# An Arginine and Its Neighbours: Reworking a Nanobody Surface on a DinB Family Protein

One arginine on a target helix gives this binding site its character. In the starting model, three side chains of the nanobody reached it, two of them acidic. Around it lay a mostly nonpolar helical surface, and beyond that a loop with small and polar residues.

The target was a DinB family protein from an unclassified *Shewanella*; the sequence shown may be one domain of it. The binder was a nanobody, numbered here sequentially along the chain rather than by an antibody scheme. In this document, structures and binding effects alike are inferred by computation, not observed in experiments.

Target sequence: MLTHYISTIDQGVAFLARLKEHEYCQLADGIPSSIGSHTRHILDHFISLQTSLDTGVVDYEVRQRGALLETSLTEALSQFAEVRRWILGLNAMTITKIVRVNADIGIHESHIIQVDSTLSRELMFACSHAIHHYSTLKTIYQLMGGVTSAEFGLAPSTASFNRNQCAH

Starting design: QVQLVESGGGLVQAGGSLRLSCAASGSISSIIEMGWYRQAPGKQREVVATSFSERNLDYADSVKGRFTISRDNDKNTVDLQMNNLKPEDTADYYCRAVGYDVNGKLKFYWGQGTQVTVSS

Predicted complex (target, then binder):
């Protein structure tokens, strides 16, 4: 259901929209990566899905290591808005299309595999991947003295479990 | 063209209460977040409370337990109930909305502000 994926995008946008420009690149003590680097990583996954409509291939190893997405909060927000518009324009026939996925599975040395998937399955993965990074964004921002909601960065199943605990 | 109209500011004694209200009007395709910011003289604007959808609420540590944000998505309004006010709460209070225009472009909207003065 694309509405839930849109909510995942909007959760990240709302978090980023509260940042001051300098916080986007700021490093918190003990964490060697910025909010900007994690945000670029999230966006690279979604951009790989967009590209796959032309190529038939989702390539998670293609990186836009552009300084702009990692260093400009404004550019990152603009790119999220573009991804959001793209998702809203998807129809059921498009999301069921077969794609080839390239991924590196090697932990000691590079080992690229190719597997068959659907755009729908990879969209689900990209959203889950985004939520995982939101957990890291939450940690970085809290270490800088920022405030975030308890639900930001929680997996959907964890959030559902927590709500059901209150019913008892 | 989205307009935010705030109301409810004023002068109050310490320990008192005020309720701020903000209404969004005009054409935007969706509002994803509404909230309240404040700016004291000589300081940077800071977040007070925000509402992402109706159930995801965030508060600055300095106001937690004293302020309550509430949002009505049908009316596109956000209210801030401010209890147990302190002189350090004195500031201009601004409503903000984050949303997407009809072209799907992200937009930030600010109200003109309402002054809150808390006397000791």
């Amino acid at each position: 259901m694309l509405t839930h994926y849109i909510s995942t995008i909007d959760q990240g946008v709302a978090f980023l929209a509260r940042l001051k420009e300098h916080e986007y690149c700021q490093l918190a003590d003990g964490i060697p990566s910025s909010i900007g680097s994690h945000t670029r990583h999230i966006l690279d996954h979604f951009i790989s899905l967009q590209t796959s409509l032309d190529t038939g291939v989702v390539d998670y190893e293609v990186r836009q290591r552009g300084a702009l997405l990692e260093t400009s909060l404004t550019e990152a927000l603009s790119q999220f808005a573009e991804v959001r518009r793209w998702i809203l324009g998807l129809n059921a026939m498009t999301i069921t299309k077969i794609v080839r996925v390239n991924a590196d599975i090697g932990i000691h040395e590079s080992h690229i595999i190719q597997v068959d998937s659907t755009l729908s399955r990879e969209l689900m993965f990209a959203c889950s991947h985004a939520i995982h990074h939101y957990s890291t964004l939450k940690t970085i921002y809290q270490l800088m003295g920022g405030v975030t909601s308890a639900e930001f960065g929680l997996a959907p199943s964890t959030a559902s479990f927590n709500r059901n605990q209150c019913a008892h | 063209q989205v307009q935010l109209v705030e109301s409810g500011g004023g002068l109050v004694q310490a320990g008192g209460s005020l309720r701020l209200s903000c209404a969004a009007s005009g054409s935007i395709s969706s509002i994803i977040e509404m909230g309240w910011y404040r700016q004291a003289p000589g300081k940077q604007r800071e977040v007070v409370a925000t509402s992402f959808s109706e159930r995801n609420l965030d508060y600055a540590d300095s106001v937690k337990g004293r302020f309550t944000i509430s949002r009505d998505n049908d009316k596109n309004t956000v209210d801030l109930q401010m209890n147990n006010l302190k002189p350090e709460d004195t500031a201009d209070y601004y409503c903000r909305a984050v949303g997407y225009d009809v072209n799907g472009k992200l937009k930030f909207y600010w109200g003109q502000g309402t002054q809150v003065t808390v006397s000791s």

The arginine is target Arg18. Binder Glu33 and Asp58 formed salt bridges with it, and binder Thr50 a hydrogen bond. Binder Ile32, Phe52, Leu106 and Phe108 covered nonpolar parts of the helices, while Asn56 and Asp58 reached the loop around target Ser149. Each variant below was compared with the best design so far, which at the outset was the starting design.

## The CDR1 edge: positions 32 and 33

The first variant carried E33P. Glu33, in CDR1 of the binder, rested against target Ala14 and formed a salt bridge with target Arg18. The variant ranked far worse, so the starting design was kept. The model gave no trustworthy placement for the complex, and the contacts of Pro33 cannot be read. A likely factor is charge: proline has none to offer Arg18.

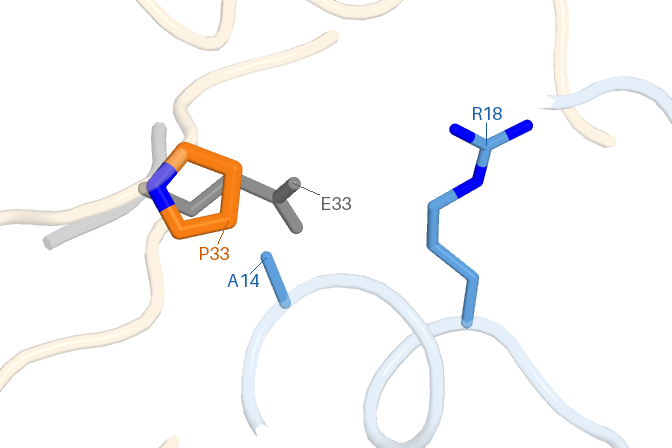
E33P beside target Ala14 and Arg18, with the old side chain in gray, the new one in orange and the target's residues in blue. These views use one predicted model apiece and draw its polar contacts as dashes; the text follows the consensus of the predictions, so the two can differ.

The next variant combined I32Y/L106V. Ile32 in CDR1 touched target Asp10 and Val13, and Leu106 in CDR3 touched target Val13 and Leu77. Together the replacements were predicted to weaken binding severely, and the starting design stayed in place. Again the binder could not be placed reliably. Both replacements changed the size of a nonpolar side chain, but the pair does not show which one mattered more.

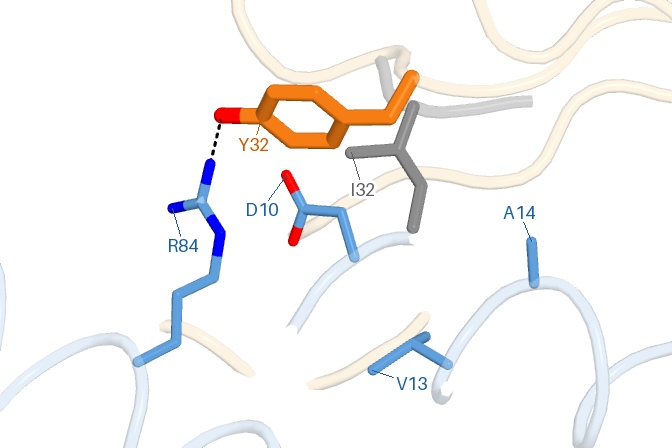
I32Y near target Asp10, Val13, Ala14 and Arg84.

I32F then tested position 32 alone, against the same Ile32 contacts with target Asp10 and Val13. It too ranked far worse, and the starting design was retained. No dependable pose emerged. Since phenylalanine is nonpolar like isoleucine, the larger aromatic ring is the more probable difficulty.

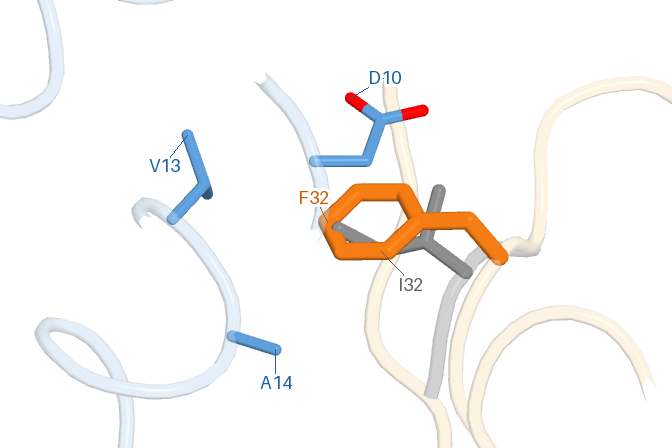
I32F near target Asp10, Val13 and Ala14.

## Beside Arg18 and Ala17: positions 50 and 96

In CDR2, T50I replaced a threonine that made a hydrogen bond to target Arg18. The modelled interaction was essentially unchanged, and the starting design remained the reference. Ile50 still lay against Arg18, but through nonpolar contact. The exchange of one kind of contact for the other appears to have been roughly even.

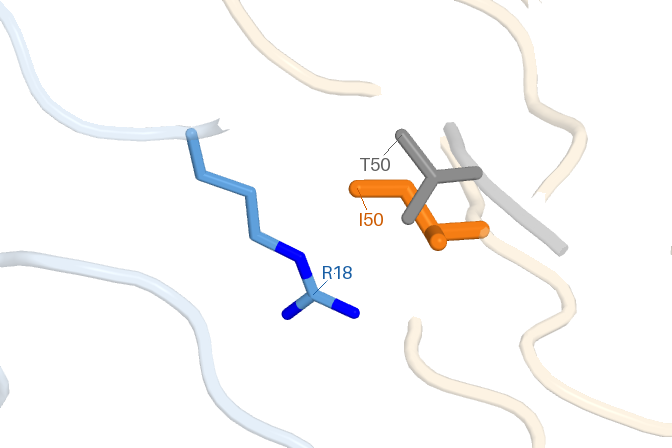
T50I beside target Arg18.

R96N came next, near the start of CDR3. The side chain of Arg96 made a hydrogen bond to the backbone of target Ala17. This variant was expected to hurt binding badly, and it was not carried forward. The model offered no reliable position for Asn96. Asparagine is polar too, but it is shorter and uncharged, so it may be unable to stand in for arginine.

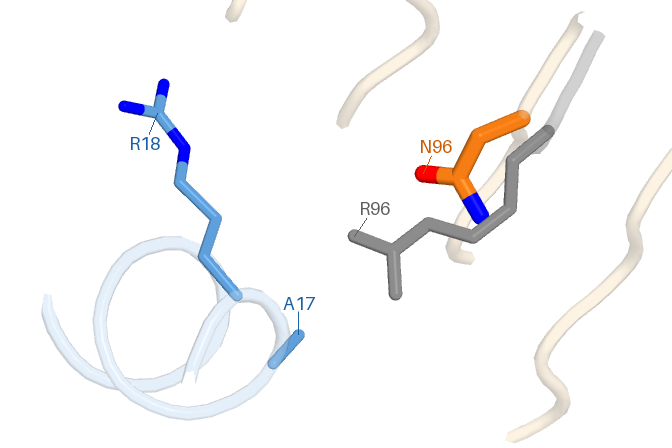
R96N near target Ala17 and Arg18.

## The nonpolar helices and the acidic pair

The variant F52N/L106M altered two nonpolar contacts. Phe52 in CDR2 covered target Asp10, Gln11 and Ala14, while Leu106 touched target Val13 and Leu77. The pair ranked far worse, leaving the starting design as the best design so far. Asn52 kept only a marginal contact with Ala14, whereas Met106 held both of leucine's contacts. Binder Asn56 also lost its hydrogen bond to target Ser149. The missing aromatic surface at position 52 is a plausible cause, though the two replacements were never separated.

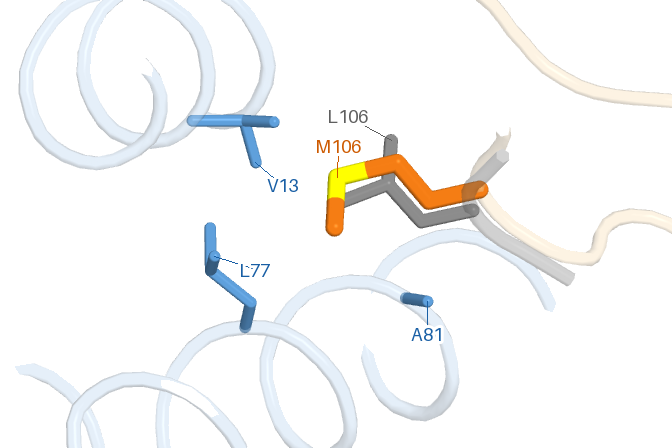
L106M near target Val13, Leu77 and Ala81.

E33Y/D58H changed both acids that faced Arg18. Glu33 made its salt bridge there and touched Ala14; Asp58, in CDR2, made another, touched target Thr148 and Ser149, and made a hydrogen bond to the backbone of Ser149. The modelled interaction became much weaker, and neither replacement was kept. The new contacts could not be assigned with any confidence. Losing both acids at once would leave Arg18 without a negatively charged partner, which may explain part of the fall.

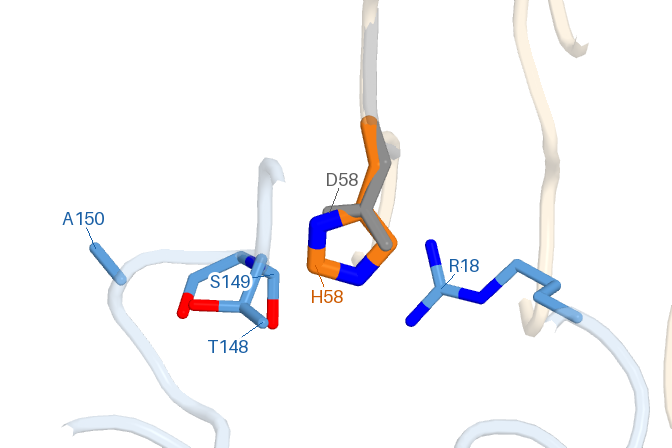
D58H near target Arg18, Thr148, Ser149 and Ala150, with the variant laid onto the earlier design's pose.

## Along the CDR3 loop

R96Y returned to the arginine whose side chain made a hydrogen bond to the backbone of target Ala17. The variant ranked far worse, as R96N had, and the starting design stood. Once more the model did not settle on a credible complex. Tyrosine and asparagine can both form hydrogen bonds, but neither has arginine's positive charge and long, flexible side chain; that shared difference is a reasonable explanation.

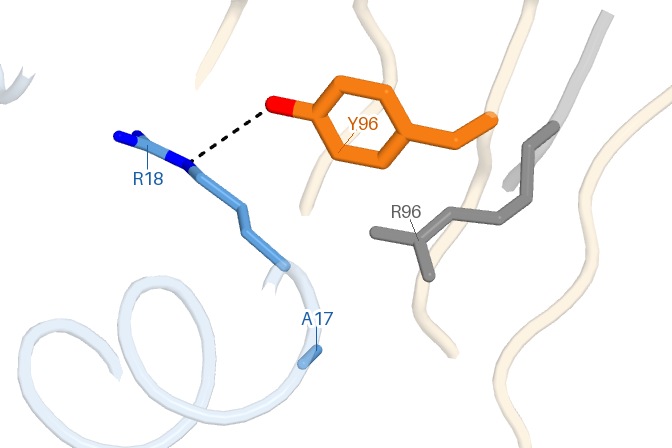
R96Y near target Ala17 and Arg18.

Y100V replaced a CDR3 tyrosine that made a hydrogen bond to target Asp10 and touched target Ala81 and Arg84. Its ranking was about level with that of the starting design, which was kept. Val100 touched only Arg84, and binder Asp58 lost its contact with target Thr148. The reduced contacts do not explain why the prediction held steady.

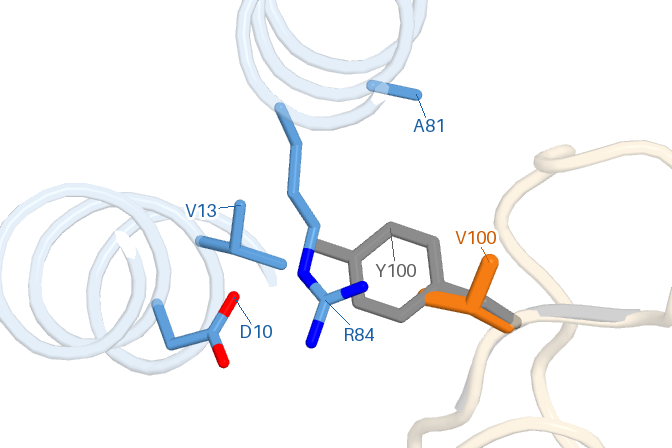
Y100V near target Asp10, Val13, Ala81 and Arg84.

L106K put a charged side chain where Leu106 had touched target Val13 and Leu77. It was predicted to weaken binding by a large margin, and the starting design was retained. No confident contacts could be read for Lys106. Here the replacement was tested alone, and a positive charge facing nonpolar neighbours is the probable problem.

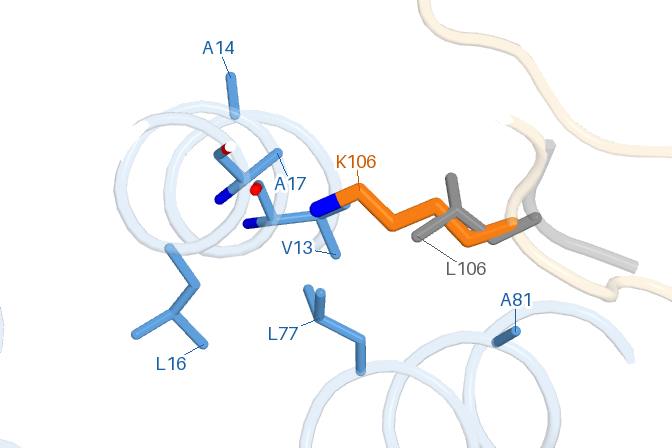
L106K near target Val13, Ala14, Leu16, Ala17, Leu77 and Ala81, with the variant laid onto the earlier design's pose.

## Linking CDR1, CDR2 and CDR3

I32V/N56D joined a change in CDR1 to one in CDR2. Ile32 touched target Asp10 and Val13, and Asn56 made a hydrogen bond to target Ser149. The variant ranked better, and both replacements were carried forward in a new best design so far. Val32 touched Asp10 and Ala14. Asp56 kept the hydrogen bond to Ser149, although it now sat near the like charge of target Glu151. Binder Phe108 also gained contact with target Leu77. Valine's smaller size may have suited the helix, but the pair does not reveal how much either replacement contributed.

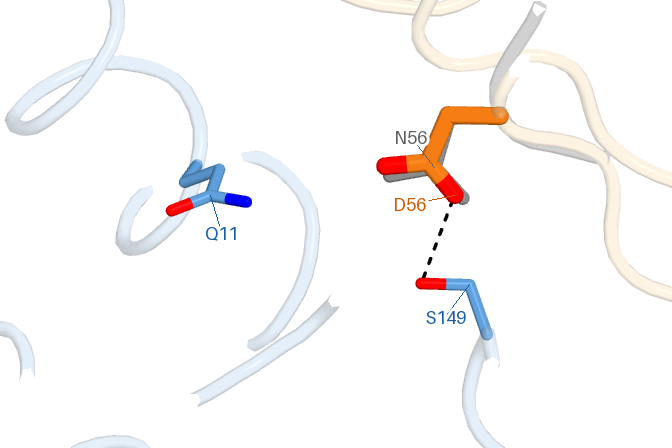
N56D near target Gln11 and Ser149.

V32I/G104D was built on that design. Val32 touched target Asp10 and Ala14, while the backbone of Gly104, in CDR3, made a hydrogen bond to target Arg85. This variant ranked worse, so Val32 and Gly104 stayed. Ile32 reached Asp10, Val13 and Ala14, but Asp104 had only slight contact with Arg84 and Arg85. Elsewhere, binder Val47 met target Val147, and Phe108 lost Leu77. The lost backbone hydrogen bond may have contributed; the separate effects remain unknown.

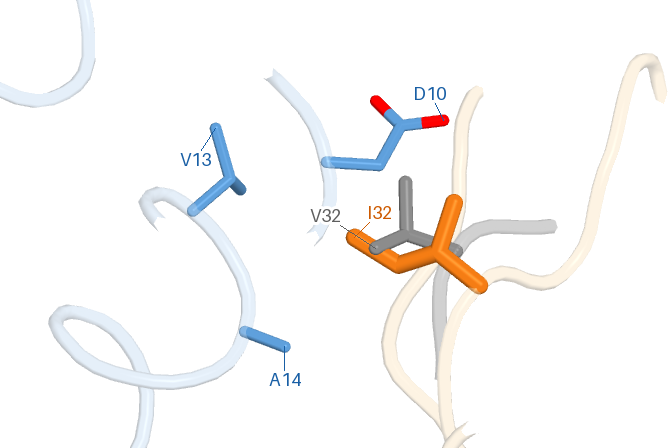
V32I near target Asp10, Val13 and Ala14.

Y59I/F108N followed. Tyr59 in CDR2 had a marginal contact with target Val147, and Phe108 in CDR3 touched target Ala17 and Leu77. The pair was expected to hurt binding, and the best design so far did not change. Ile59 had no lasting contact with the target, and Asn108 only grazed Ala17. Binder Asp56 exchanged its hydrogen bond to Ser149 for contact with Glu151. Binder Asp58 lost its salt bridge with Arg18 and its contact with Thr148, turning instead to Ala150, where it also made a hydrogen bond to the backbone. Polar asparagine is probably a poor substitute for phenylalanine on a nonpolar patch, though Y59I may have played a part.

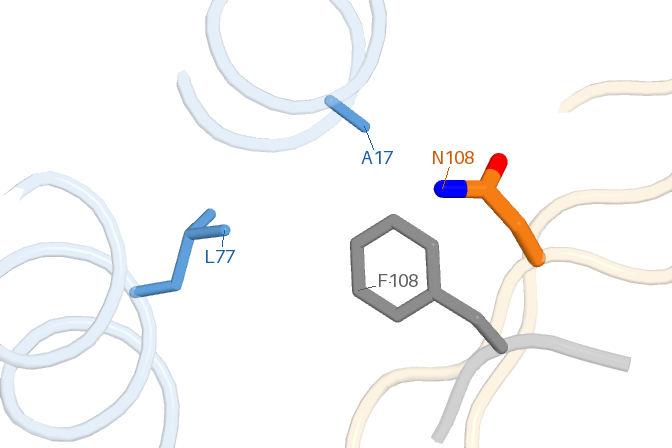
F108N near target Ala17 and Leu77.

## The acids facing Arg18

E33D shortened the acid in CDR1. In the best design so far, Glu33 touched target Ala14, without the salt bridge to Arg18 seen in the starting model. The variant ranked better, and Asp33 was carried forward. Its listed contact was the same one, with Ala14, so the contacts do not account for the improvement. The negative charge was preserved on a shorter side chain, which may fit this place better.

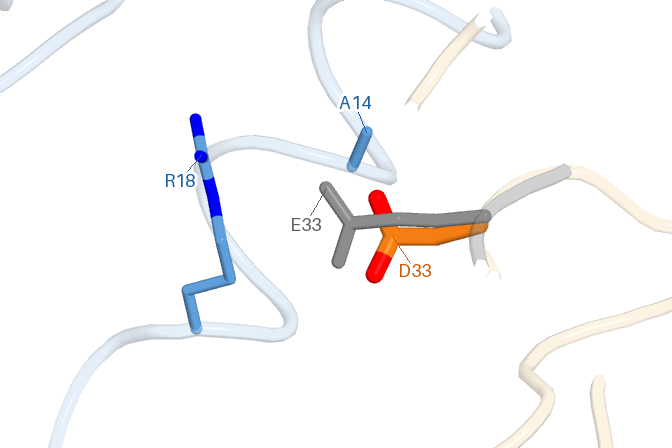
E33D near target Ala14 and Arg18.

D58A addressed the other acid. Asp58 made a salt bridge with target Arg18 and touched target Thr148. The replacement was predicted to strengthen binding, and Ala58 joined the best design so far. It touched Thr148 and Ser149, while binder Val47 gained contact with target Val147. Binder Arg55 was no longer near the like charge of target Arg163, but binder Ser30 lost a hydrogen bond to target Arg84. Alanine's small size may have eased packing against the loop, although the contacts give only a partial explanation for the gain despite the lost salt bridge.

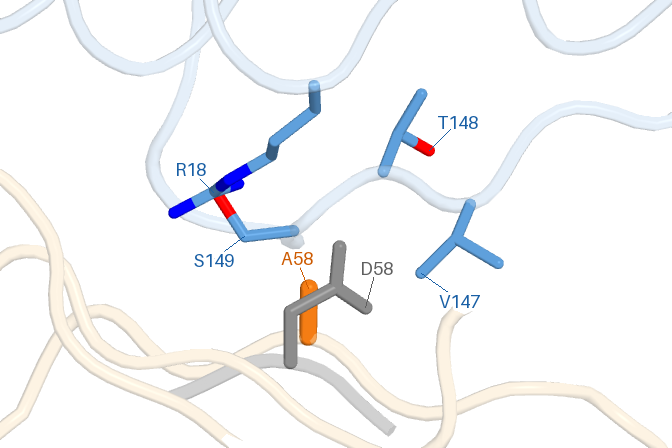
D58A near target Arg18, Val147, Thr148 and Ser149.

## The CDR3 rim beside Arg85

K105S removed a positive charge from CDR3, where Lys105 had only slight contact with target Arg85. The variant ranked about the same, and Lys105 was kept. Ser105 had equally slight contact with Arg85, while binder Arg55 again came near the like charge of target Arg163. With so little contact before or after, a small effect is unsurprising.

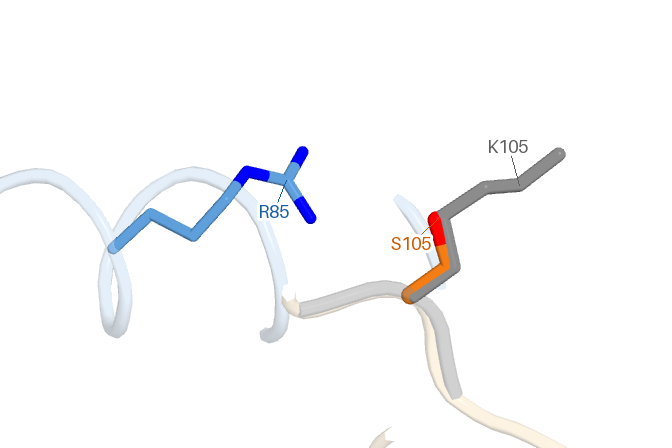
K105S beside target Arg85.

G104L replaced the glycine whose backbone made a hydrogen bond to target Arg85. The prediction barely moved, and Gly104 was retained. Leu104 touched Arg85 through its side chain instead, while binder Lys105 came near that arginine's like charge. The new nonpolar contact may have offset the lost hydrogen bond.

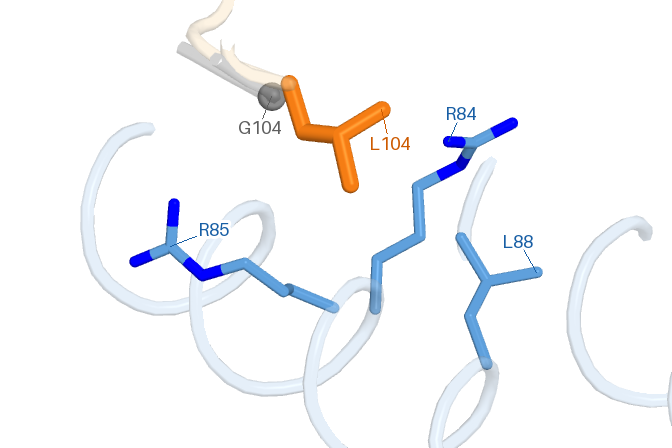
G104L near target Arg84, Arg85 and Leu88.

## The assembled interface

The best design overall was the one that had accumulated I32V, N56D, E33D and D58A. It ranked far better than the starting design, and its predicted interface was confident.

Final design: QVQLVESGGGLVQAGGSLRLSCAASGSISSIVDMGWYRQAPGKQREVVATSFSERDLAYADSVKGRFTISRDNDKNTVDLQMNNLKPEDTADYYCRAVGYDVNGKLKFYWGQGTQVTVSS

In its model, Asp33 formed a salt bridge with target Arg18 and touched Ala14, while Thr50 kept its hydrogen bond to Arg18. Val32 touched Asp10, Val13 and Ala14. On the loop, Asp56 made a hydrogen bond to Ser149 and touched Glu151, beside Ala58 on Thr148 and Ser149.

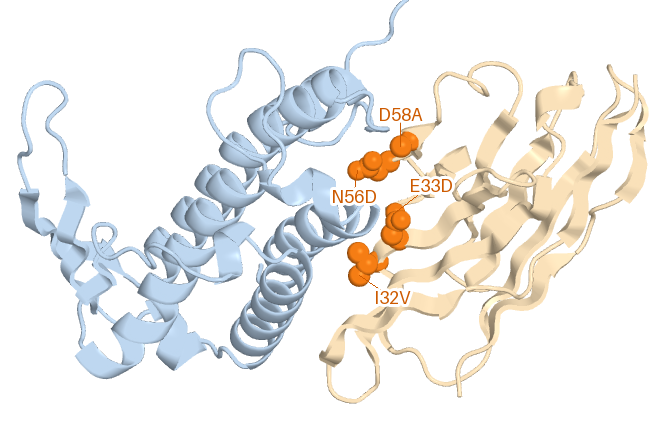
The whole final complex, with the target in pale blue, the binder in pale orange and the side chains that differ from the start shown as orange spheres.

## What this target wants from a binder

The predictions favor an acid at binder position 33, facing target Arg18, with aspartate preferred to glutamate. Proline there was strongly disfavored; tyrosine failed only in company with D58H. Position 58 appears better served by small alanine than by a second acid, at least with Asp33 present.

At position 32, the predictions favor a compact aliphatic side chain against Asp10, Val13 and Ala14, and phenylalanine should be avoided. Valine's advantage over isoleucine is less certain, because both comparisons included another replacement. The same doubt applies to aspartate at position 56, which arrived with Val32.

In CDR3, Arg96 looks hard to replace: asparagine and tyrosine each ranked far worse alone. Leu106 should stay nonpolar, since lysine was strongly disfavored; valine and methionine were tested only in poor-scoring pairs. Phenylalanine at positions 52 and 108 suits the nonpolar helical surface, and asparagine looks unwise at either, though both tests were paired.

Other positions seem more forgiving. Isoleucine at 50, valine at 100, leucine at 104 and serine at 105 left the predictions nearly unchanged, while aspartate at 104 was tested only in a weaker pair. The broad pattern is a single well-placed acid for Arg18, nonpolar cover for the helices, Arg96 at Ala17, and small or polar side chains along the Thr148–Ser149 loop.